Side chains at the interface of NasT and a helical minibinder

The target was the response regulator NasT from an unclassified member of the Lachnospiraceae, and the sequence used may be just one domain of the protein.

Target sequence: MGAIIVAMPQLTDSRRIADIIKNSEIPNETVTCNSGSEVLRRVEDTDVDLVVGTKSFSDMGFEELLNYLPPNVKYVLLTKDSTLNYFSDNLVRLLMPFKPSDFISTLLMLLPDFVYHSRKKPKRSQKEQEVIDEAKRILMDRNEMTEPEAFRYIQKTSMDTGRTMVESAQMILMLNSE

The starting binder had 67 residues arranged in two helices: SEEDRARFESLAYAYEQHGLYSGFLERQLRRSSSRRERRRLRAKLEFIADRMEELAADMREIIERNQ

The site on the target spanned a strand (Leu91 to Met96), a helix (Asp102 to Leu110) and neighbouring loops. Below, positions up to 67 belong to the binder and higher ones to the target. No binder was made or tested, so all structures and binding effects are predictions. Each mutant was built from, and compared with, the best design so far, called the reference.

The first mutant was R51Q, in the second helix, where Arg51 lay against the target's Ser105 and hydrogen bonded to it. Computed binding went up, and the mutant became the reference. Gln51 kept both interactions, while His18, Lys44 and Glu46 gained hydrogen bonds to the target. The shorter, neutral side chain may have let the binder settle better.

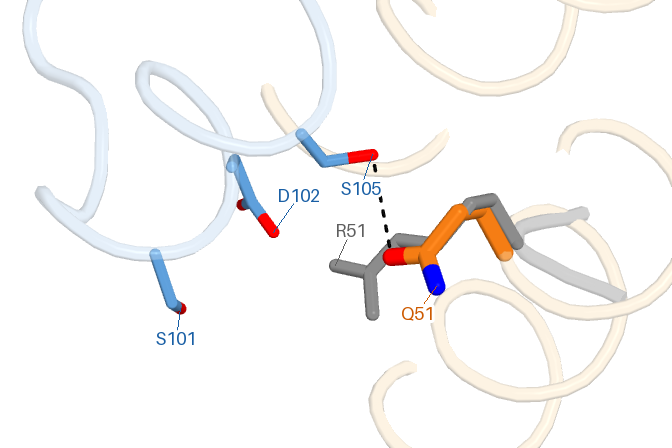
R51Q near Ser101, Asp102 and Ser105, with the old side chain gray, the new one orange and target residues blue. In every panel, a dashed line is a polar contact in that particular model; the description keeps to bonds found in a majority of the models.

F8Q+F47M+I63M altered both helices. Phe8 had touched Gln155, Lys156 and Met159, Phe47 had packed against Leu108, Met109, Phe114 and Tyr116, and Ile63 had touched Ser158. Predicted affinity fell, and the mutant was dropped. The binder shifted, Gln8 and Met63 made no lasting contact, and Met47 no longer reached Met109. Poorer nonpolar packing is a plausible cause, though no single substitution can be blamed.

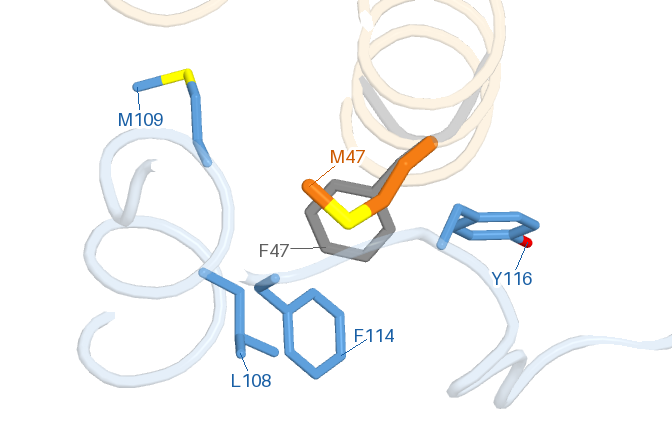
F47M among Leu108, Met109, Phe114 and Tyr116, with the old binder overlaid on the new pose.

H18Y, in the first helix, replaced a histidine that hydrogen bonded to Ser105 and rested on Met109. It was predicted to be helpful and was kept. Tyr18 packed against Thr106 and Met109 and formed hydrogen bonds to Thr106 and the backbone of Asp102 and Thr106. A larger ring with a hydroxyl probably suits this partly greasy, partly polar helix face.

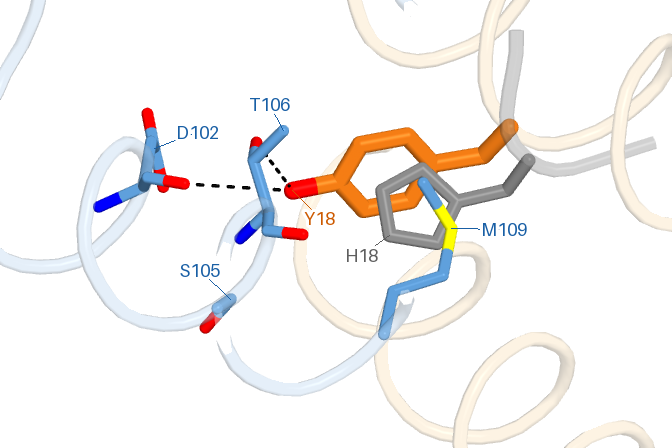
H18Y beside Asp102, Ser105, Thr106 and Met109.

A43S changed a second-helix alanine that only grazed Tyr116. Computed binding went up, and the serine was carried forward. Ser43 hydrogen bonded to the backbone of Tyr116, and elsewhere Asp58 gained a salt bridge to Lys99. Serine adds a hydroxyl with little bulk, which likely suited this close approach to the target's loop.

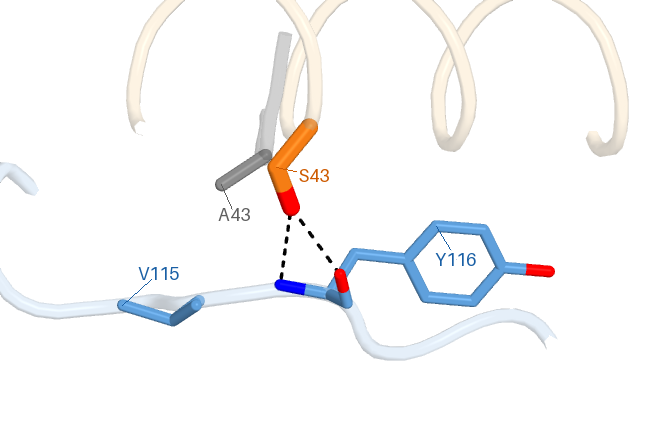
A43S next to Val115 and Tyr116.

In F24L, the original first-helix ring lay against Asp89. The substitution was predicted to be harmless but no improvement, so the reference stood. Leu24 touched the same aspartate, suggesting that this contact did not need an aromatic ring.

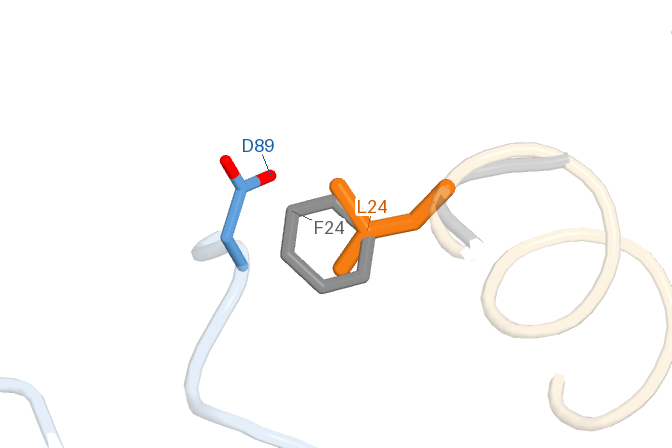
F24L beside Asp89, with the old binder overlaid on the new pose.

Y13V removed a first-helix tyrosine that packed against Ser82, Arg93 and Leu95 and hydrogen bonded to Arg93. Predicted affinity rose, giving a new reference. Val13 touched only Leu95, while Gln17 gained contact with Val92. The lost contacts do not explain the gain, but a smaller side chain may have let the helix sit more comfortably on the strand.

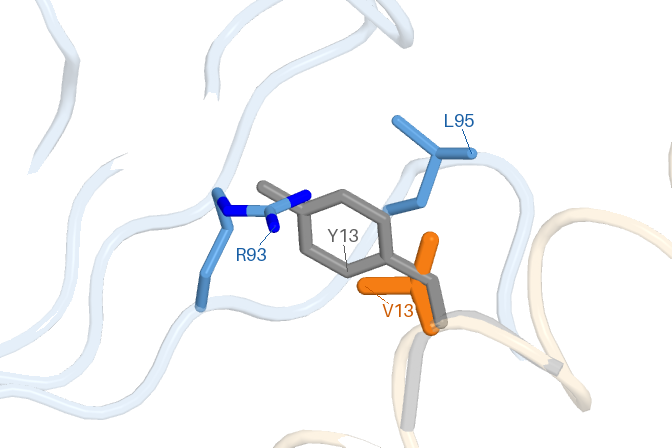
Y13V by Arg93 and Leu95, with the old binder overlaid on the new pose.

One turn along came Q17E. Gln17 lay against Val92 and Arg93 and hydrogen bonded to the Arg93 backbone. Computed binding hardly moved, and the mutant was set aside. In a shifted pose, Glu17 and Glu16 both formed salt bridges with Arg93. These may only have offset the lost backbone bond and the cost of stripping water from charged groups.

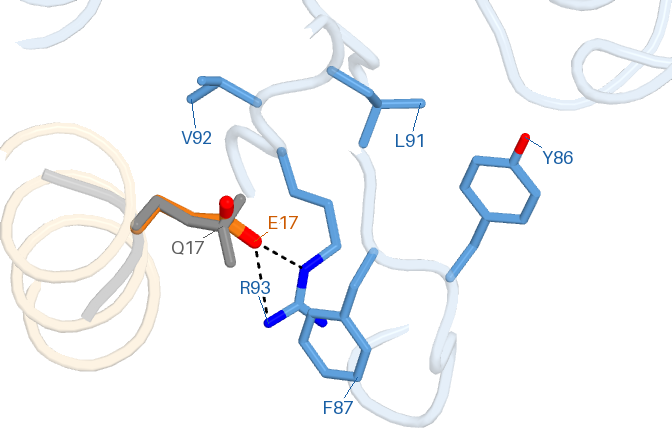
Q17E near Tyr86, Phe87, Leu91, Val92 and Arg93.

Y15W+F47L+I63R followed. Tyr15 had touched Pro148, Phe47 had sat among Ser105, Leu108, Met109, Phe114 and Tyr116, and Ile63 had no steady partner. Predicted affinity fell sharply, and the reference was retained. The binder moved, with Trp15 against Gln155, Lys156 and Met159, Arg63 brushing Met159 and Gly162, and Leu47 out of reach of Ser105. Leucine may have filled the ring's space poorly, or the two larger residues may have disturbed the fit.

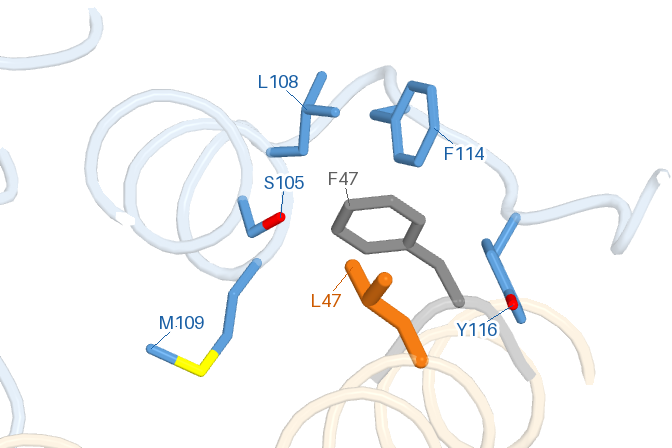
F47L among Ser105, Leu108, Met109, Phe114 and Tyr116.

R60Q replaced an arginine late in the second helix that by then had no stable target contact. Computed binding stayed about level, and the substitution was not kept. Gln60 merely brushed Gln155 and Thr164, consistent with a peripheral position.

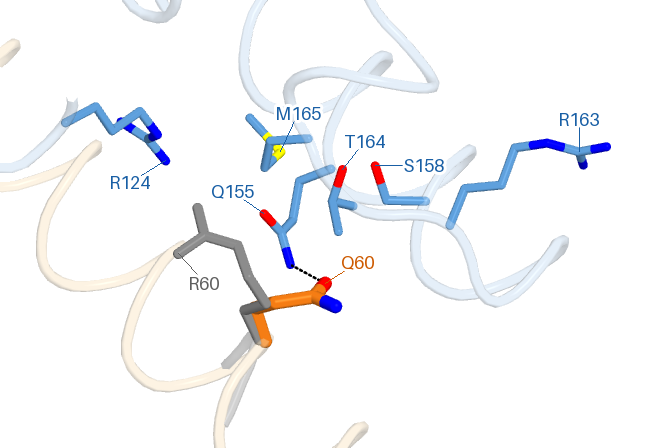
R60Q near Arg124, Gln155, Ser158 and Arg163 to Met165.

E53Q neutralized a second-helix glutamate that also lacked a steady partner. It was predicted to make little difference, leaving the reference in place. Gln53 found no partner either, so the charge seemed dispensable.

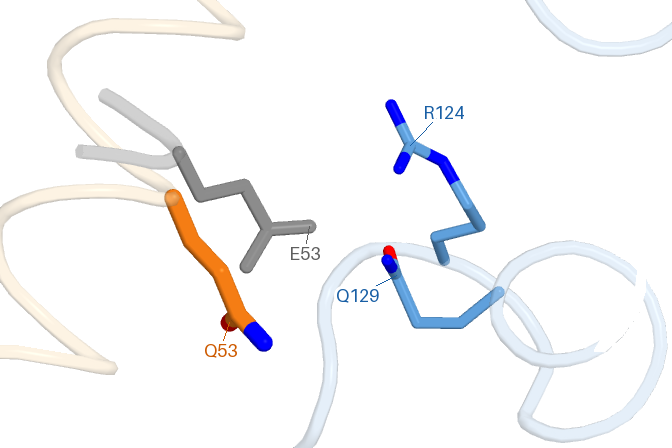
E53Q near Arg124 and Gln129.

Q51H returned to the glutamine that packed against Ser105 and hydrogen bonded to it. Computed binding went down steeply, and Gln51 stayed. His51 still touched Ser105, but leaned on Asp102 and hydrogen bonded there instead. Glutamine's flexibility and reach apparently fitted this spot better than either a rigid ring or the longer, charged arginine.

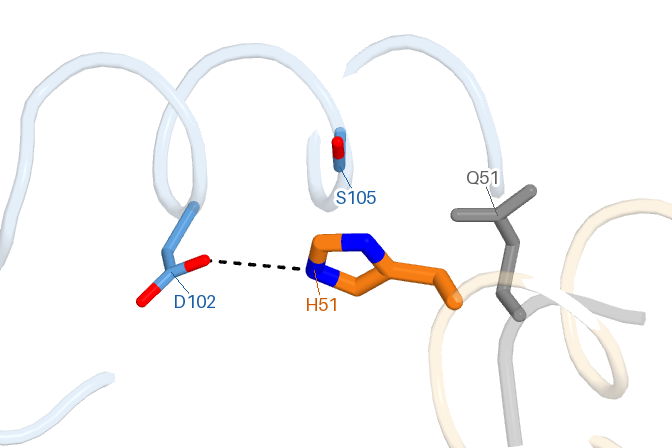
Q51H beside Asp102 and Ser105.

S10Y altered a first-helix serine that touched Leu95 and hydrogen bonded to the backbone of Leu95 and Pro97. The substitution was predicted to be harmful and was discarded. Tyr10 packed against Leu94, Leu95, Phe98 and Asp102, but the backbone bonds vanished, the binder shifted, and Tyr18 lost its bond to Asp102. The ring was probably too large for so close an approach.

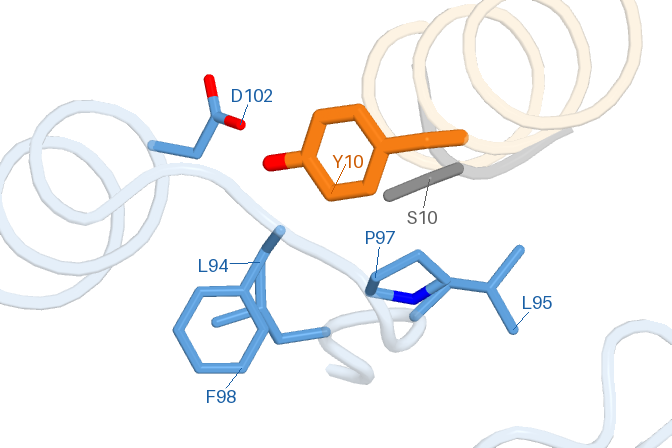
S10Y among Leu94, Leu95, Pro97, Phe98 and Asp102.

In F8L+R40A+E46A, Phe8 by now had no lasting contact, Arg40 grazed Pro112, and Glu46 lay against Tyr116. Predicted affinity was essentially unchanged, and the mutant was not adopted. Leu8 and Ala40 had no steady partners, while Ala46 still touched Tyr116. The original side chains probably contributed little, unless their effects cancelled.

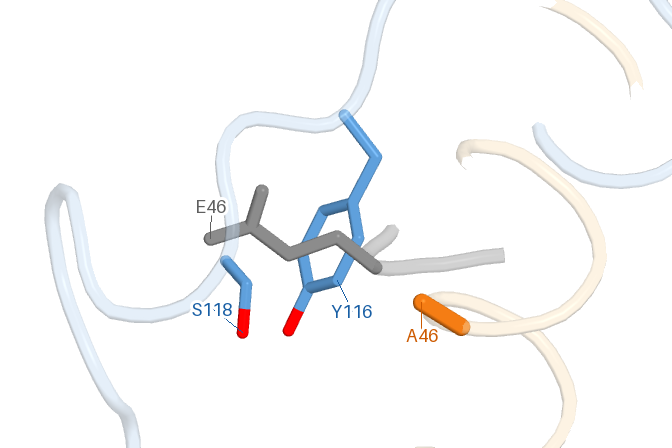
E46A next to Tyr116 and Ser118.

R7M+Q17E+I63K came next. Arg7 sat near the like-charged Lys99, Gln17 contacted Val92 and Arg93 as before, and Ile63 had no steady partner. Computed binding went up, and this mutant became the reference. In a shifted pose, Met7 packed against Pro97, Phe98 and Lys99, Glu17 formed a salt bridge with Arg93, and Lys63 stayed unengaged. Since Q17E alone had changed little, trading repulsion for nonpolar contact at position 7 is the likeliest explanation, although R7M was never tried alone.

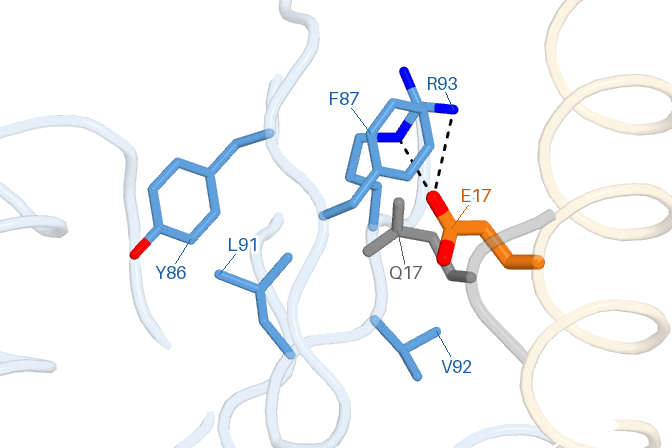
Q17E within the triple mutant, near Tyr86, Phe87, Leu91, Val92 and Arg93.

F47I changed only the ring that lay among Ser105, Leu108, Met109, Phe114 and Tyr116. It was predicted to be very harmful and was rejected. Ile47 reached only Phe114, the binder moved, and Ser43 and Glu46 lost their hold on the Tyr116 loop. A short, branched side chain presumably could not span this hydrophobic patch, which also fits the poorer predictions for the mutants containing Met47 or Leu47.

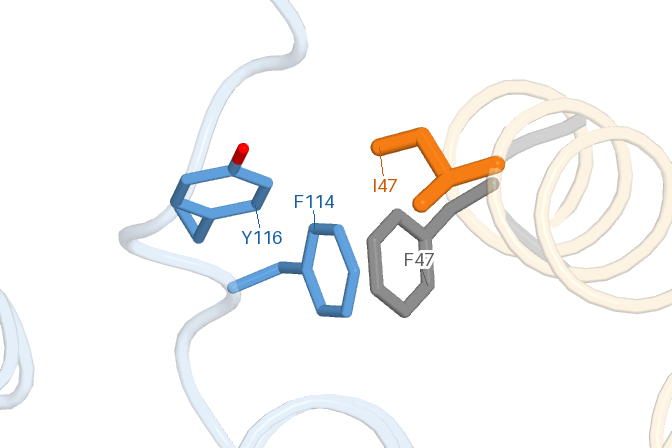
F47I beside Phe114 and Tyr116, with the old binder overlaid on the new pose.

S10L+Y15Q+E17Y lay wholly in the first helix. Ser10 had bonded to the backbone of Leu95 and Pro97, Tyr15 had no stable contact, and Glu17 had paired with Arg93. Predicted affinity fell a long way, and the reference stood. The mutant could not be placed reliably on the target, so its contacts are unknown. Losing the serine hydroxyl may have mattered, as with S10Y, but the causes cannot be separated.

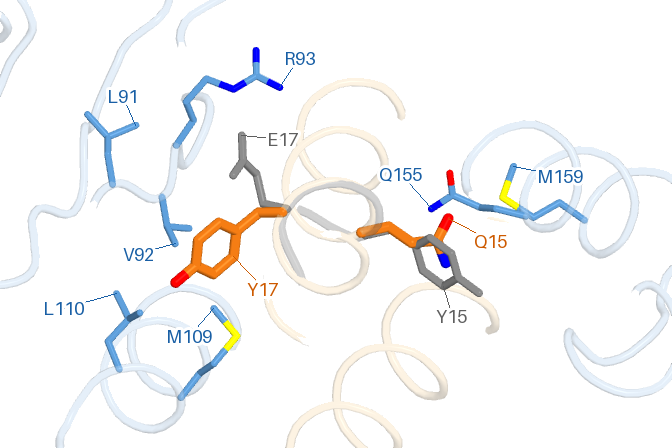
E17Y and Y15Q overlaid on the earlier pose, near Leu91 to Arg93, Met109, Leu110, Gln155 and Met159.

E9Q+K44T+D58Q removed charges from both helices. Glu9 had hydrogen bonded to Ser82 and touched Leu95. Lys44 had lain on Met109 and bonded to the backbone of Met109 and Leu111, while Asp58 had paired with Lys99 despite the nearby Asp102. Computed binding went down heavily, and the mutant was dropped. Its position on the target was too uncertain to interpret. Threonine is probably too short to replace the lysine's bonds, though any of the substitutions could have contributed.

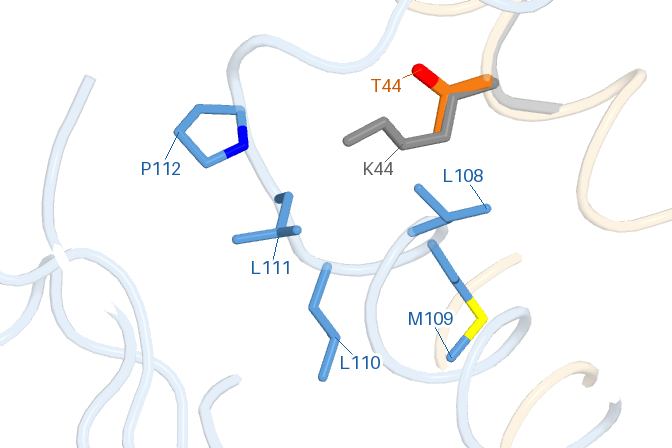
K44T overlaid on the earlier pose, near Leu108 to Pro112.

The best design overall carried R7M+Y13V+Q17E+H18Y+A43S+R51Q+I63K. Its predicted binding was far better than that of the starting binder, and its interface was modelled with confidence.

Final sequence: SEEDRAMFESLAVAYEEYGLYSGFLERQLRRSSSRRERRRLRSKLEFIADQMEELAADMREIKERNQ

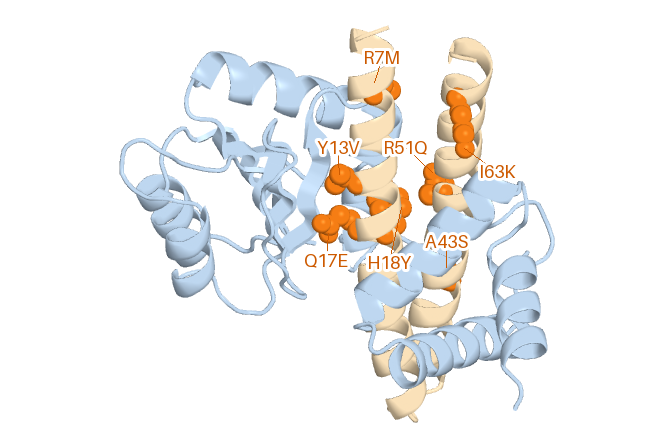
The final complex, with the target pale blue, the binder pale orange and side chains that differ from the start as orange spheres.

The predictions favor a hydrophobic centre around the target's Met109, with phenylalanine at binder position 47 reaching Leu108, Phe114 and Tyr116, flanked by Tyr18, Tyr21 and Ile48. Around it they favor well-sized polar groups: the Tyr18 hydroxyl by Asp102 and Thr106, glutamine at 51 for Ser105, and serines at 10 and 43 for the target's backbone. Along the strand, a compact valine suits position 13, and either glutamine or glutamate serves at 17. With less certainty, they favor a nonpolar residue at 7 beside Lys99 and keeping Glu9, Lys44 and Asp58. Positions 24, 53 and 60 appear tolerant. They argue against bulk at 10, histidine at 51 and non-aromatic replacements at 47.